The target is the sensory rhodopsin transducer from uncultured Acetatifactor sp.

Target sequence, possibly one domain of the protein: MSEIGYKHYMFVDGDLPGNGEDPELPGHEALMITNRHDRDAHIRVTLYFEDREPVEGLHITVPARRVVCHRTDLPFGEEGCRIPFGQYSLELESDIPVCASFGRLDRRHDLGYYVTGYCAV

Starting minibinder sequence: NALVLELVADAMSFYKQQFRNKLEKSDPKEFDIDANLKELRQEAKEQVLKDAEHLNKEVDEKDVDRELDKAVKAFRPEAEKMLAKALQ

Predicted starting complex, target first:
């Protein structure tokens, strides 16, 4: 049986666009995490920036046997931290292995794509 | 102004967490709470103005200052509690 999922991720290329002309249809980014295990996954998140100190100690819980989607353009994590517009990176530290992906919808050009990340055990 | 309130709340949510992180990394006996709350206010104001610019919206700086003063005043008891706990 193939083992999948990791405890550590770095998604290096977050970039929250401004909303421009249509605030009802903003661009956004989302972190999608699947927990295959029979117990909740508890994830700590650190945000890194170009021009300011990191923000640490944000938390996400992914229930047993579920997927979650967390928009980074909305209040993020259990703490409700609003990520500023512009460039940032997401570092995840999970207490059990999870599967994670990160995607972007850029309404300035009507483009959607996934951003690759790095992972480690 | 509803926009000013929203932008101030957003900036405060971010900089409160940075304040918390900085306190956790500091020697609490040497943590100057007044200086750090002043820094938080300054950074939050800069972020409010940048966010407004990103949204192509104009905000009245007097309204921003007024709402930030309210927000920092409301946060101070929580910040003092964090420091007191760290000193234990």
């Amino acid at each position: 049986m193939s083992e999948i999922g990791y405890k550590h991720y770095m998604f290096v290329d977050g970039d929250l666009p401004g909303n421009g002309e249509d605030p009802e249809l903003p661009g956004h980014e989302a972190l999608m995490i699947t927990n295959r295990h029979d117990r909740d996954a508890h994830i700590r998140v650190t945000l890194y920036f170009e021009d300011r100190e990191p923000v640490e100690g944000l938390h996400i819980t992914v229930p047993a046997r579920r997927v979650v989607c967390h928009r980074t353009d909305l209040p993020f994590g259990e703490e409700g931290c609003r990520i500023p517009f512009g460039q940032y990176s997401l570092e995840l530290e999970s207490d059990i292995p999870v599967c994670a992906s990160f995607g972007r919808l850029d309404r300035r050009h009507d483009l959607g794509y996934y951003v690759t990340g790095y992972c480690a055990v | 102004n509803a926009l000013v309130l929203e932008l101030v709340a957003d900036a405060m949510s971010f900089y409160k967490q940075q304040f918390r992180n900085k306190l956790e990394k500091s020697d609490p006996k040497e943590f100057d709470i007044d200086a750090n709350l002043k820094e938080l206010r300054q950074e939050a104001k800069e972020q409010v103005l940048k966010d407004a610019e990103h949204l192509n919206k104009e905000v009245d700086e007097k309204d921003v200052d007024r709402e930030l003063d309210k927000a920092v005043k409301a946060f101070r008891p929580e910040a003092e509690k964090m420091l007191a706990k760290a000193l234990q």

All structures and binding outcomes described here are computed predictions rather than measurements.

The first mutant carries S13->G in helix 1 of the binder, and its predicted binding outlook is negative relative to the starting design. S13 forms a hydrogen bond to the backbone of target R82, whereas glycine only grazes target G80, C81 and R82. Binder F14 also loses its contact with target C81. The serine hydroxyl probably helps seat the helix against this loop, and the starting design remains the running best.

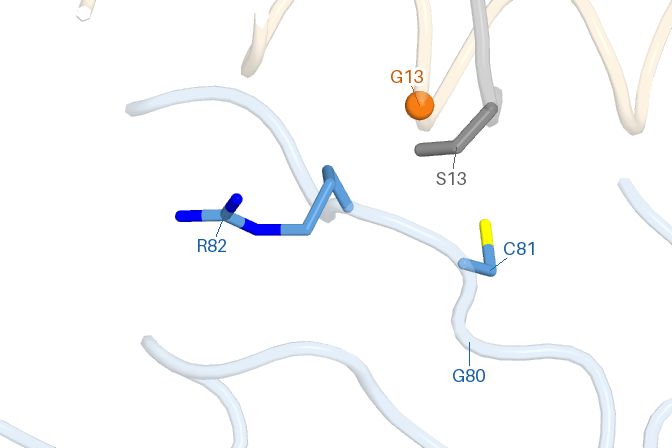
S13->G is shown beside target G80, C81 and R82, with the old side chain in gray, the new one in orange and target residues in blue. Only one of the repeated predictions is pictured each time, with dashes for its possible hydrogen bonds; the discussion ignores those that don't recur across predictions.

Q18->Y, also in helix 1, is predicted to leave the binder's hold on the target about as it was. Tyrosine keeps glutamine's hydrogen bond to the backbone of target E53 and its contact with V55, and adds packing against target R52 and E53. The added contact brings no evident benefit, and the replacement is not kept.

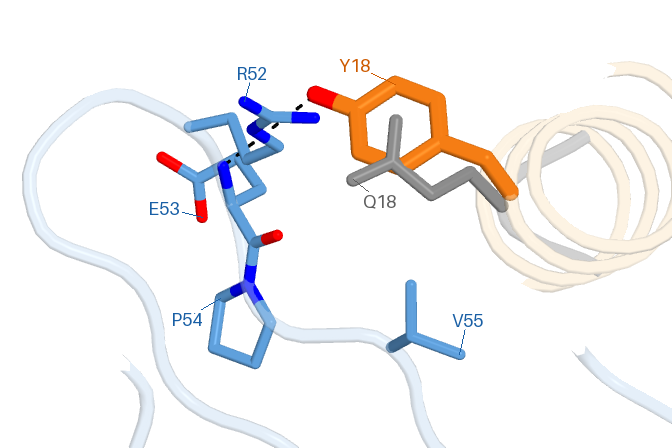
Q18->Y is shown with target R52, E53, P54 and V55.

Taken alone, the Q18->M mutant is expected to bind about as tightly as the running best. Methionine still rests against target V55 but gives up the hydrogen bond to the backbone of target E53, which suggests that this bond contributes little overall. The running best is unchanged.

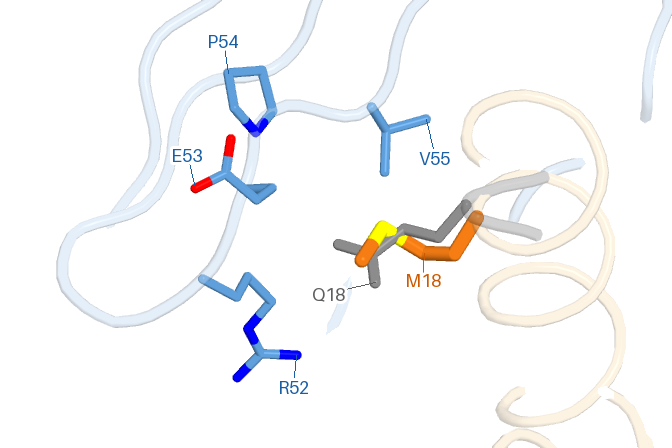
Q18->M is shown near target R52, E53, P54 and V55.

L55->E, in helix 2, is likely a wash for predicted binding. Leucine lies against target N19 and F85, while glutamate retains only the F85 contact. Its methylene groups may substitute adequately for leucine against the aromatic ring. L55 stays.

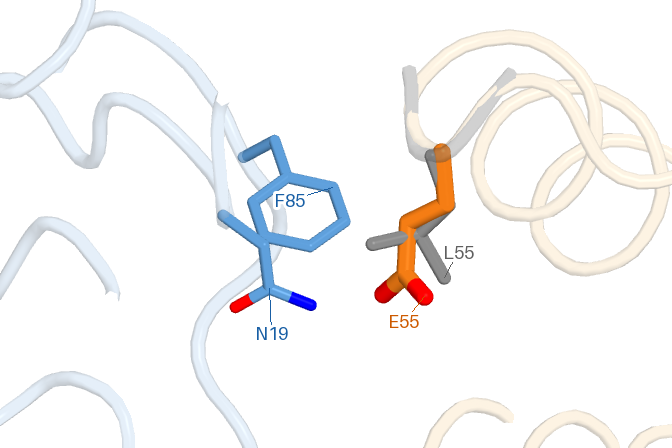
L55->E is shown with target N19 and F85.

Introduced into this binder, Q18->V is a predicted improvement for binding. Valine loses the hydrogen bond to the backbone of target E53 and only brushes target V55, so the contacts do not explain the gain. This mutant becomes the running best, and V18 is carried forward.

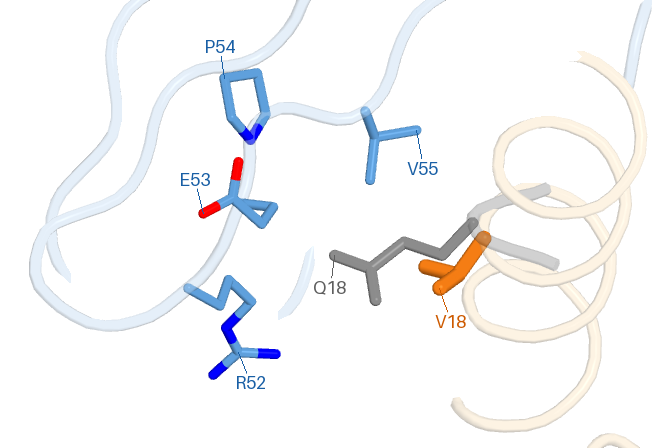
Q18->V is shown beside target R52, E53, P54 and V55.

For K50->H in helix 2, the computed binding outlook is negative. Lysine forms a salt bridge with target D51, although it also lies near the positive charge of target R52. Histidine exchanges both for contact with target F85. The lost charge pair may outweigh the new packing, and K50 is retained.

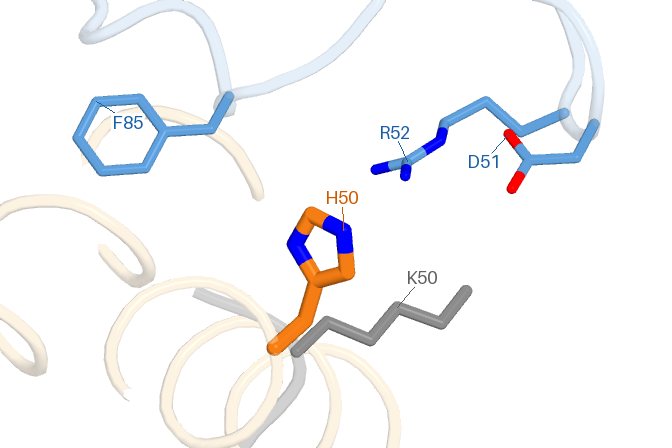
K50->H is shown with target D51, R52 and F85.

H54->Y, a turn further along helix 2, leaves the modelled hold much like that of the running best. Histidine sits against target F85, and tyrosine keeps that contact while also reaching target G86. Either ring appears to suit this loop, and H54 stays.

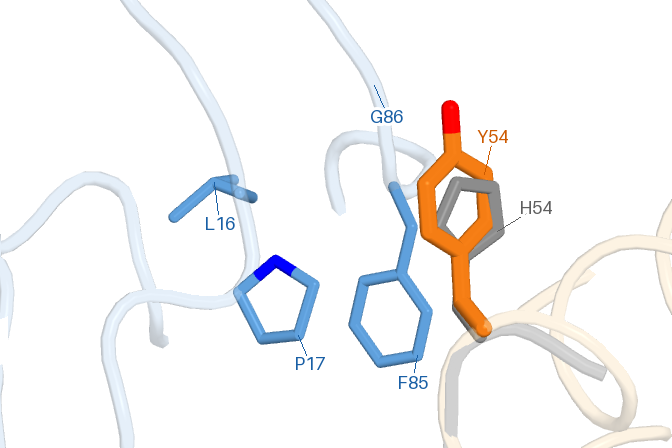
H54->Y is shown near target L16, P17, F85 and G86.

On its own, the V18->W mutant is predicted to bind less tightly than the running best. Tryptophan, like valine, makes only glancing contact with target V55, so the contacts offer no clear cause. The large ring may be hard to accommodate while gaining nothing at the interface. V18 is kept.

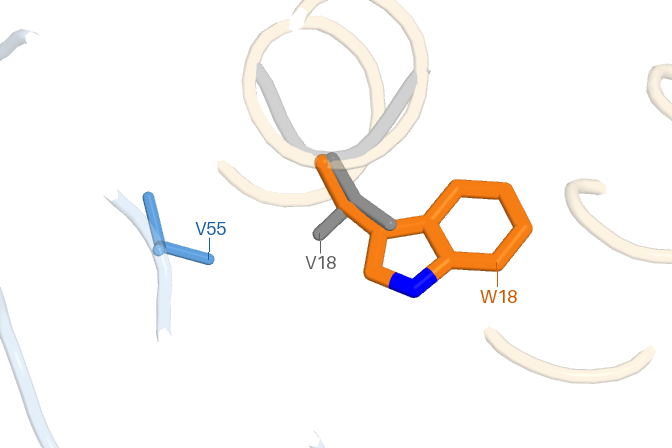
V18->W is shown with target V55.

Q17->V, in helix 1, is likely an improvement in predicted binding. Glutamine touches target V55 and L58 and forms a hydrogen bond to the backbone of target E56. Valine gives up that bond but nestles against V55, L58 and now target C81, while binder R20 gains a hydrogen bond to the backbone of target G57. A nonpolar side chain plausibly matches this hydrophobic patch better, and the new bond may also help. The running best now carries V17 and V18.

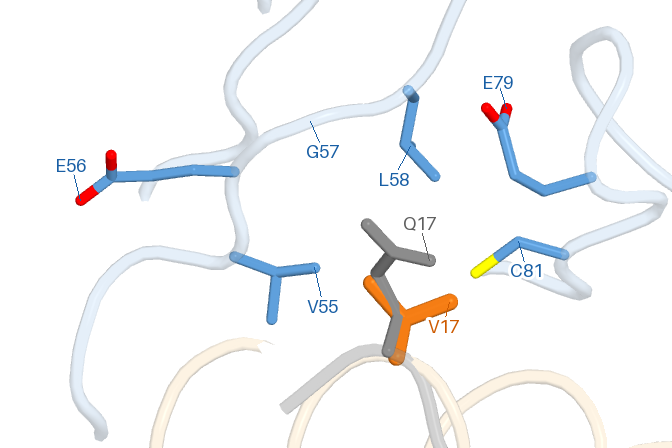
Q17->V is shown among target V55, E56, G57, L58, E79 and C81.

Introduced into this updated binder, H54->Y is a neutral change for computed binding. Histidine now lies against target P17 as well as F85, and tyrosine makes the same contacts. The larger ring and its hydroxyl seem to add nothing, so H54 again stays.

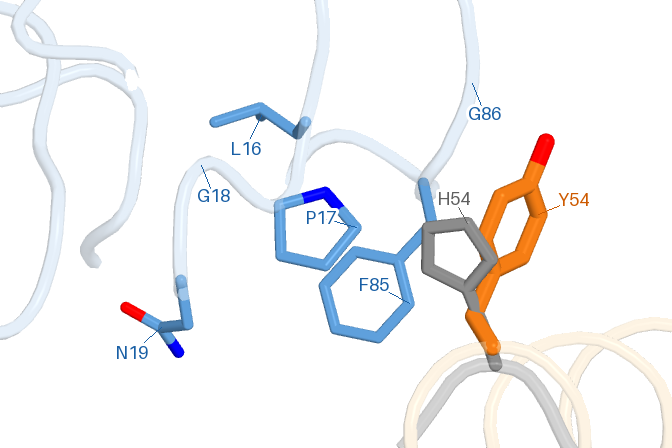
H54->Y is shown with target L16, P17, G18, N19, F85 and G86.

The predicted binding outlook for F19->Y in helix 1 is neutral. Neither residue makes a persistent contact with the target, which probably explains why the added hydroxyl matters so little. The replacement is not adopted.

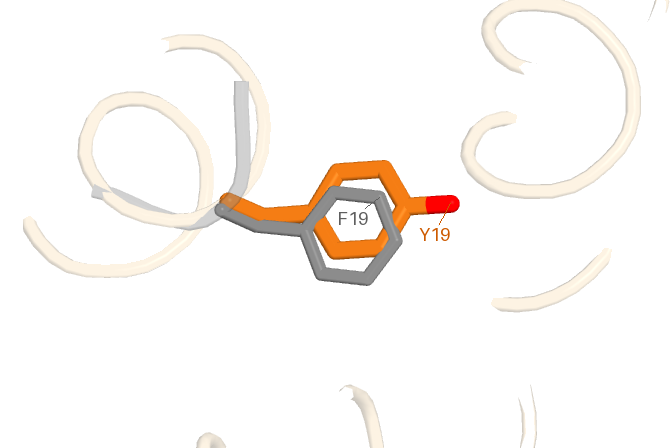
F19->Y is shown with no target residue close enough to be drawn.

E6->W, near the start of helix 1, is predicted to loosen the binder's hold relative to the running best. Glutamate lies just within reach of target R82, whereas tryptophan finds no lasting contact. Removing a negative charge near that arginine may cost some electrostatic attraction, though the contact is too faint to be sure. E6 is retained.

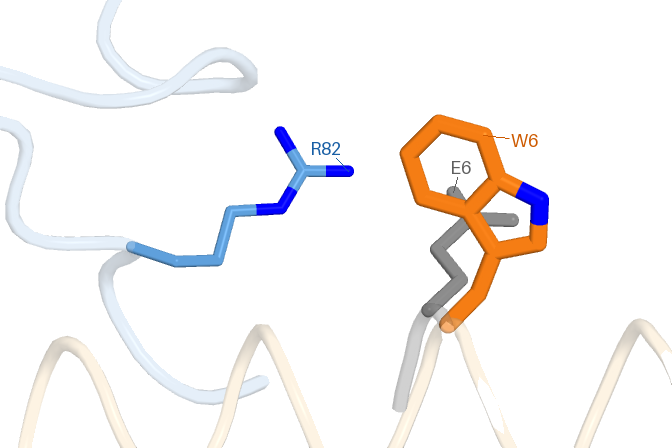
E6->W is shown beside target R82.

Taken alone, the H54->L mutant is expected to bind less tightly than the running best. Leucine keeps histidine's contact with target F85 but loses target P17. Since tyrosine preserves both and is tolerated, a flat ring may fit this proline and phenylalanine better than a branched aliphatic chain does. H54 stays.

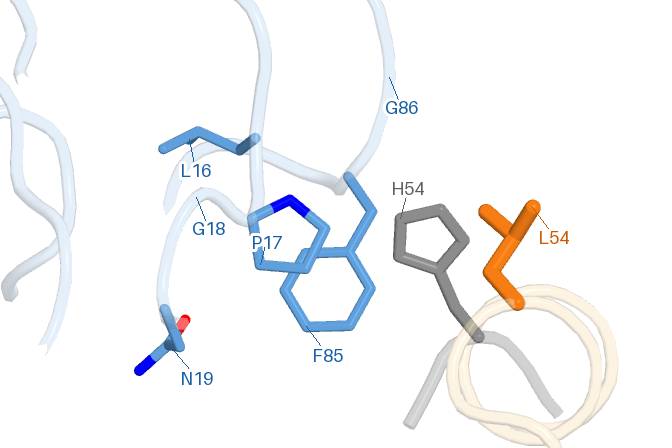
H54->L is shown near target L16, P17, G18, N19, F85 and G86.

S13->V is likely a large setback for predicted binding. Valine touches target C81 but cannot make serine's hydrogen bond to the backbone of target R82. Nearby, binder F14 loses contact with target R52, and binder V17 with target C81. Glycine and valine both remove the hydroxyl, and valine's bulk may additionally push the helix out of place. S13 is kept.

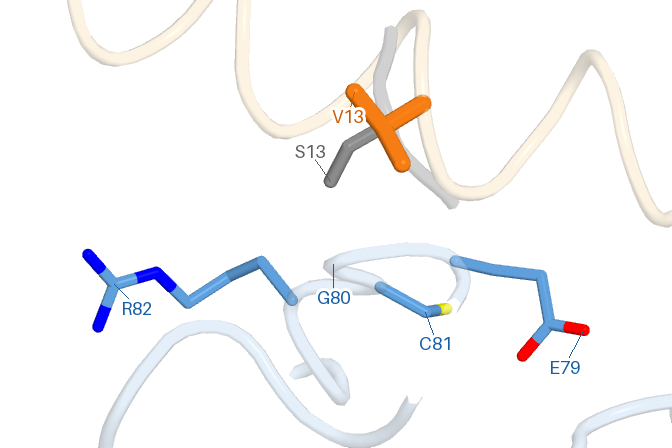
S13->V is shown with target E79, G80, C81 and R82.

Introduced into the running best, V17->L is a neutral change for modelled binding. Leucine preserves valine's contacts with target V55, L58 and C81 and extends to target E79. The patch appears to accept a somewhat larger hydrophobic residue without rewarding it, and V17 stays.

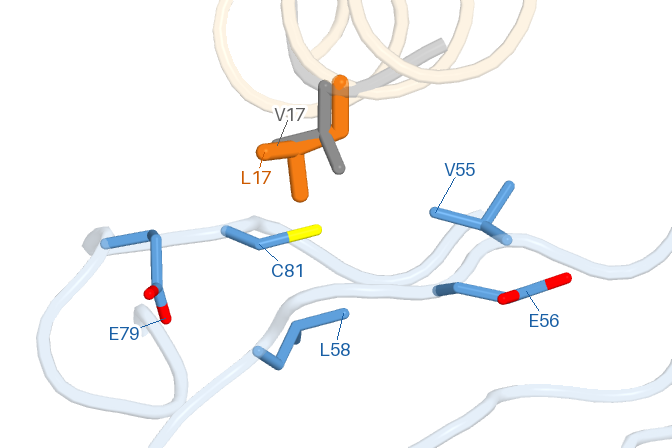
V17->L is shown among target V55, E56, L58, E79 and C81.

For R20->H in helix 1, the predicted binding outlook is negative. Arginine donates a hydrogen bond to the backbone of target G57, while histidine has no stable contact with the target. The shorter side chain probably cannot span the gap, and R20 is retained.

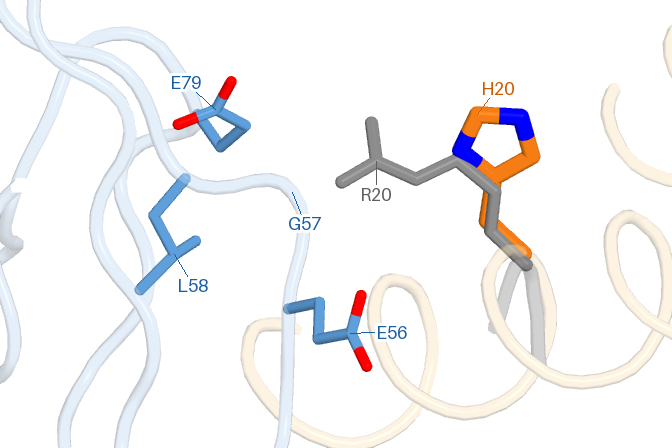
R20->H is shown with target E56, G57, L58 and E79.

V17->E leaves the computed hold looser than that of the running best. Glutamate keeps target L58 and C81 but exchanges target V55 for E79, while binder N21 picks up a contact with V55. A carboxylate is probably unfavorable on a hydrophobic patch and beside another acidic residue. V17 is kept.

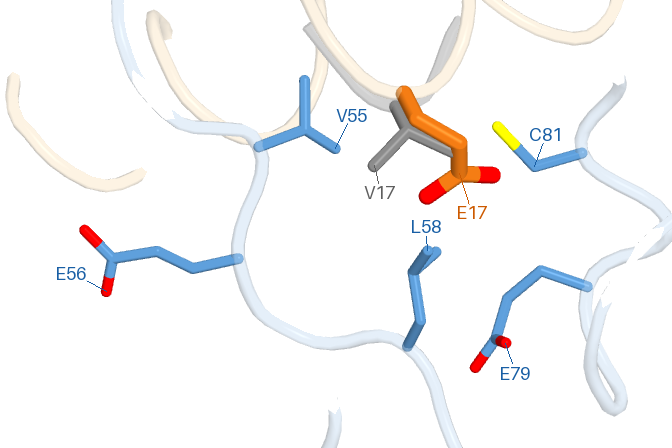
V17->E is shown beside target V55, E56, L58, E79 and C81.

By itself, the V17->T mutant is predicted to bind far less tightly than the running best. Threonine retains target V55 but loses L58 and C81. It closely resembles valine in shape, with a hydroxyl in place of a methyl group, so the loss points to a need for nonpolar surface here. The running best is unchanged.

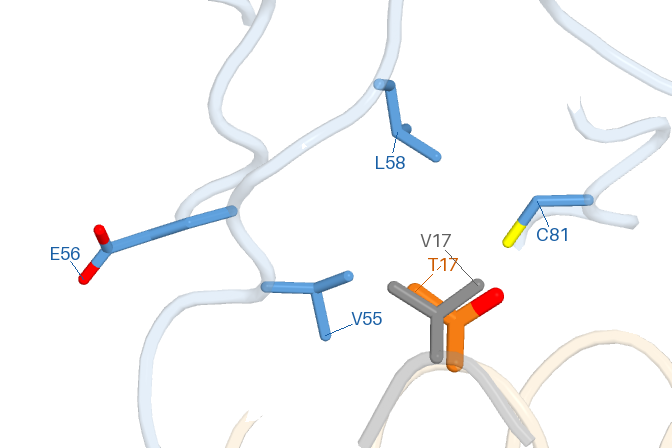
V17->T is shown with target V55, E56, L58 and C81.

D51->E, in helix 2 of the binder, is likely an improvement in predicted binding. Aspartate only rests against target F85. Glutamate keeps that contact and adds a salt bridge with target R82 and a hydrogen bond to the backbone of F85. The extra methylene group apparently brings the same charge within reach of these partners, and E51 is carried forward.

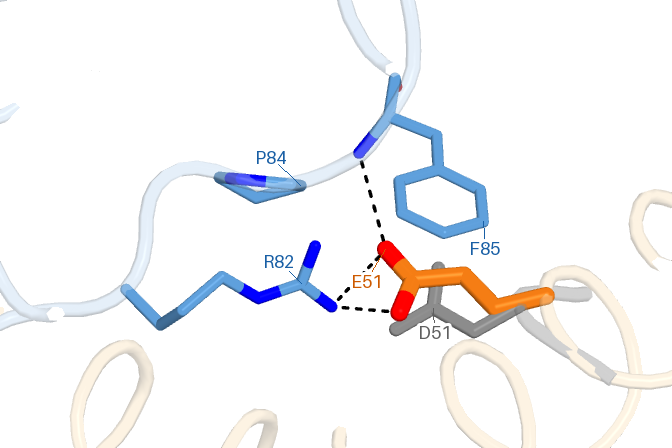
D51->E is shown near target R82, P84 and F85.

The best design overall combines Q17->V, Q18->V and D51->E. It is predicted to bind far better than the starting design, and its interface is modelled with confidence.

Final minibinder sequence: NALVLELVADAMSFYKVVFRNKLEKSDPKEFDIDANLKELRQEAKEQVLKEAEHLNKEVDEKDVDRELDKAVKAFRPEAEKMLAKALQ

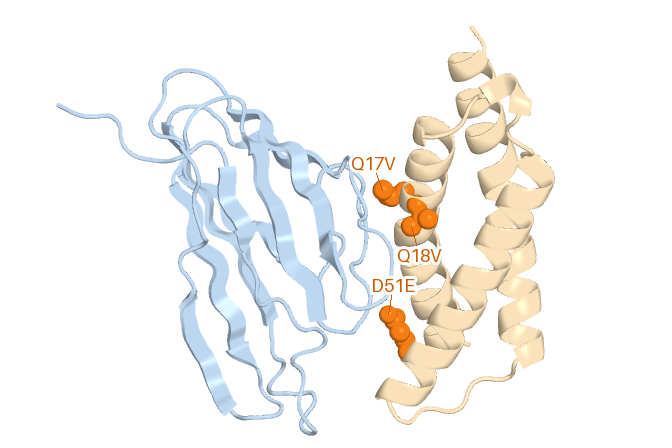
The whole final complex is shown with the target in pale blue, the binder in pale orange and the side chains that differ from the start as orange spheres.

The predictions favor a binder that covers the target's hydrophobic patch at V55, L58 and C81 and makes polar contacts with the surrounding loops. On binder helix 1, position 17 is best nonpolar, with valine and leucine about equal. Position 13 favors serine, which is small and bonds to the backbone of target R82, and position 20 favors arginine, which reaches the backbone of target G57. Valine is the best residue tried at binder position 18, for reasons the contacts do not reveal. On helix 2, the predictions favor glutamate at position 51, long enough to engage target R82 and the F85 backbone, and a histidine or tyrosine ring at position 54 against target P17 and F85. Binder position 55 accepts leucine or glutamate.

Other binder residues contribute to the modelled interface but are never replaced, so their requirements remain untested. F14 lies against target F49, R52, V55, C81 and P84, and Q47 also touches P84. Binder D10 and K25 form salt bridges with target R82 and E56, respectively, while binder Y15 forms a hydrogen bond to target R52 and binder N21 to the backbone of target E56.

Within the binder, the predictions argue most strongly against valine at position 13 and threonine at 17. They also disfavor glycine at 13, glutamate at 17, tryptophan at 6 or 18, histidine at 20 or 50, and leucine at 54. They favor side chains matched to the target in polarity and reach over those that merely add bulk.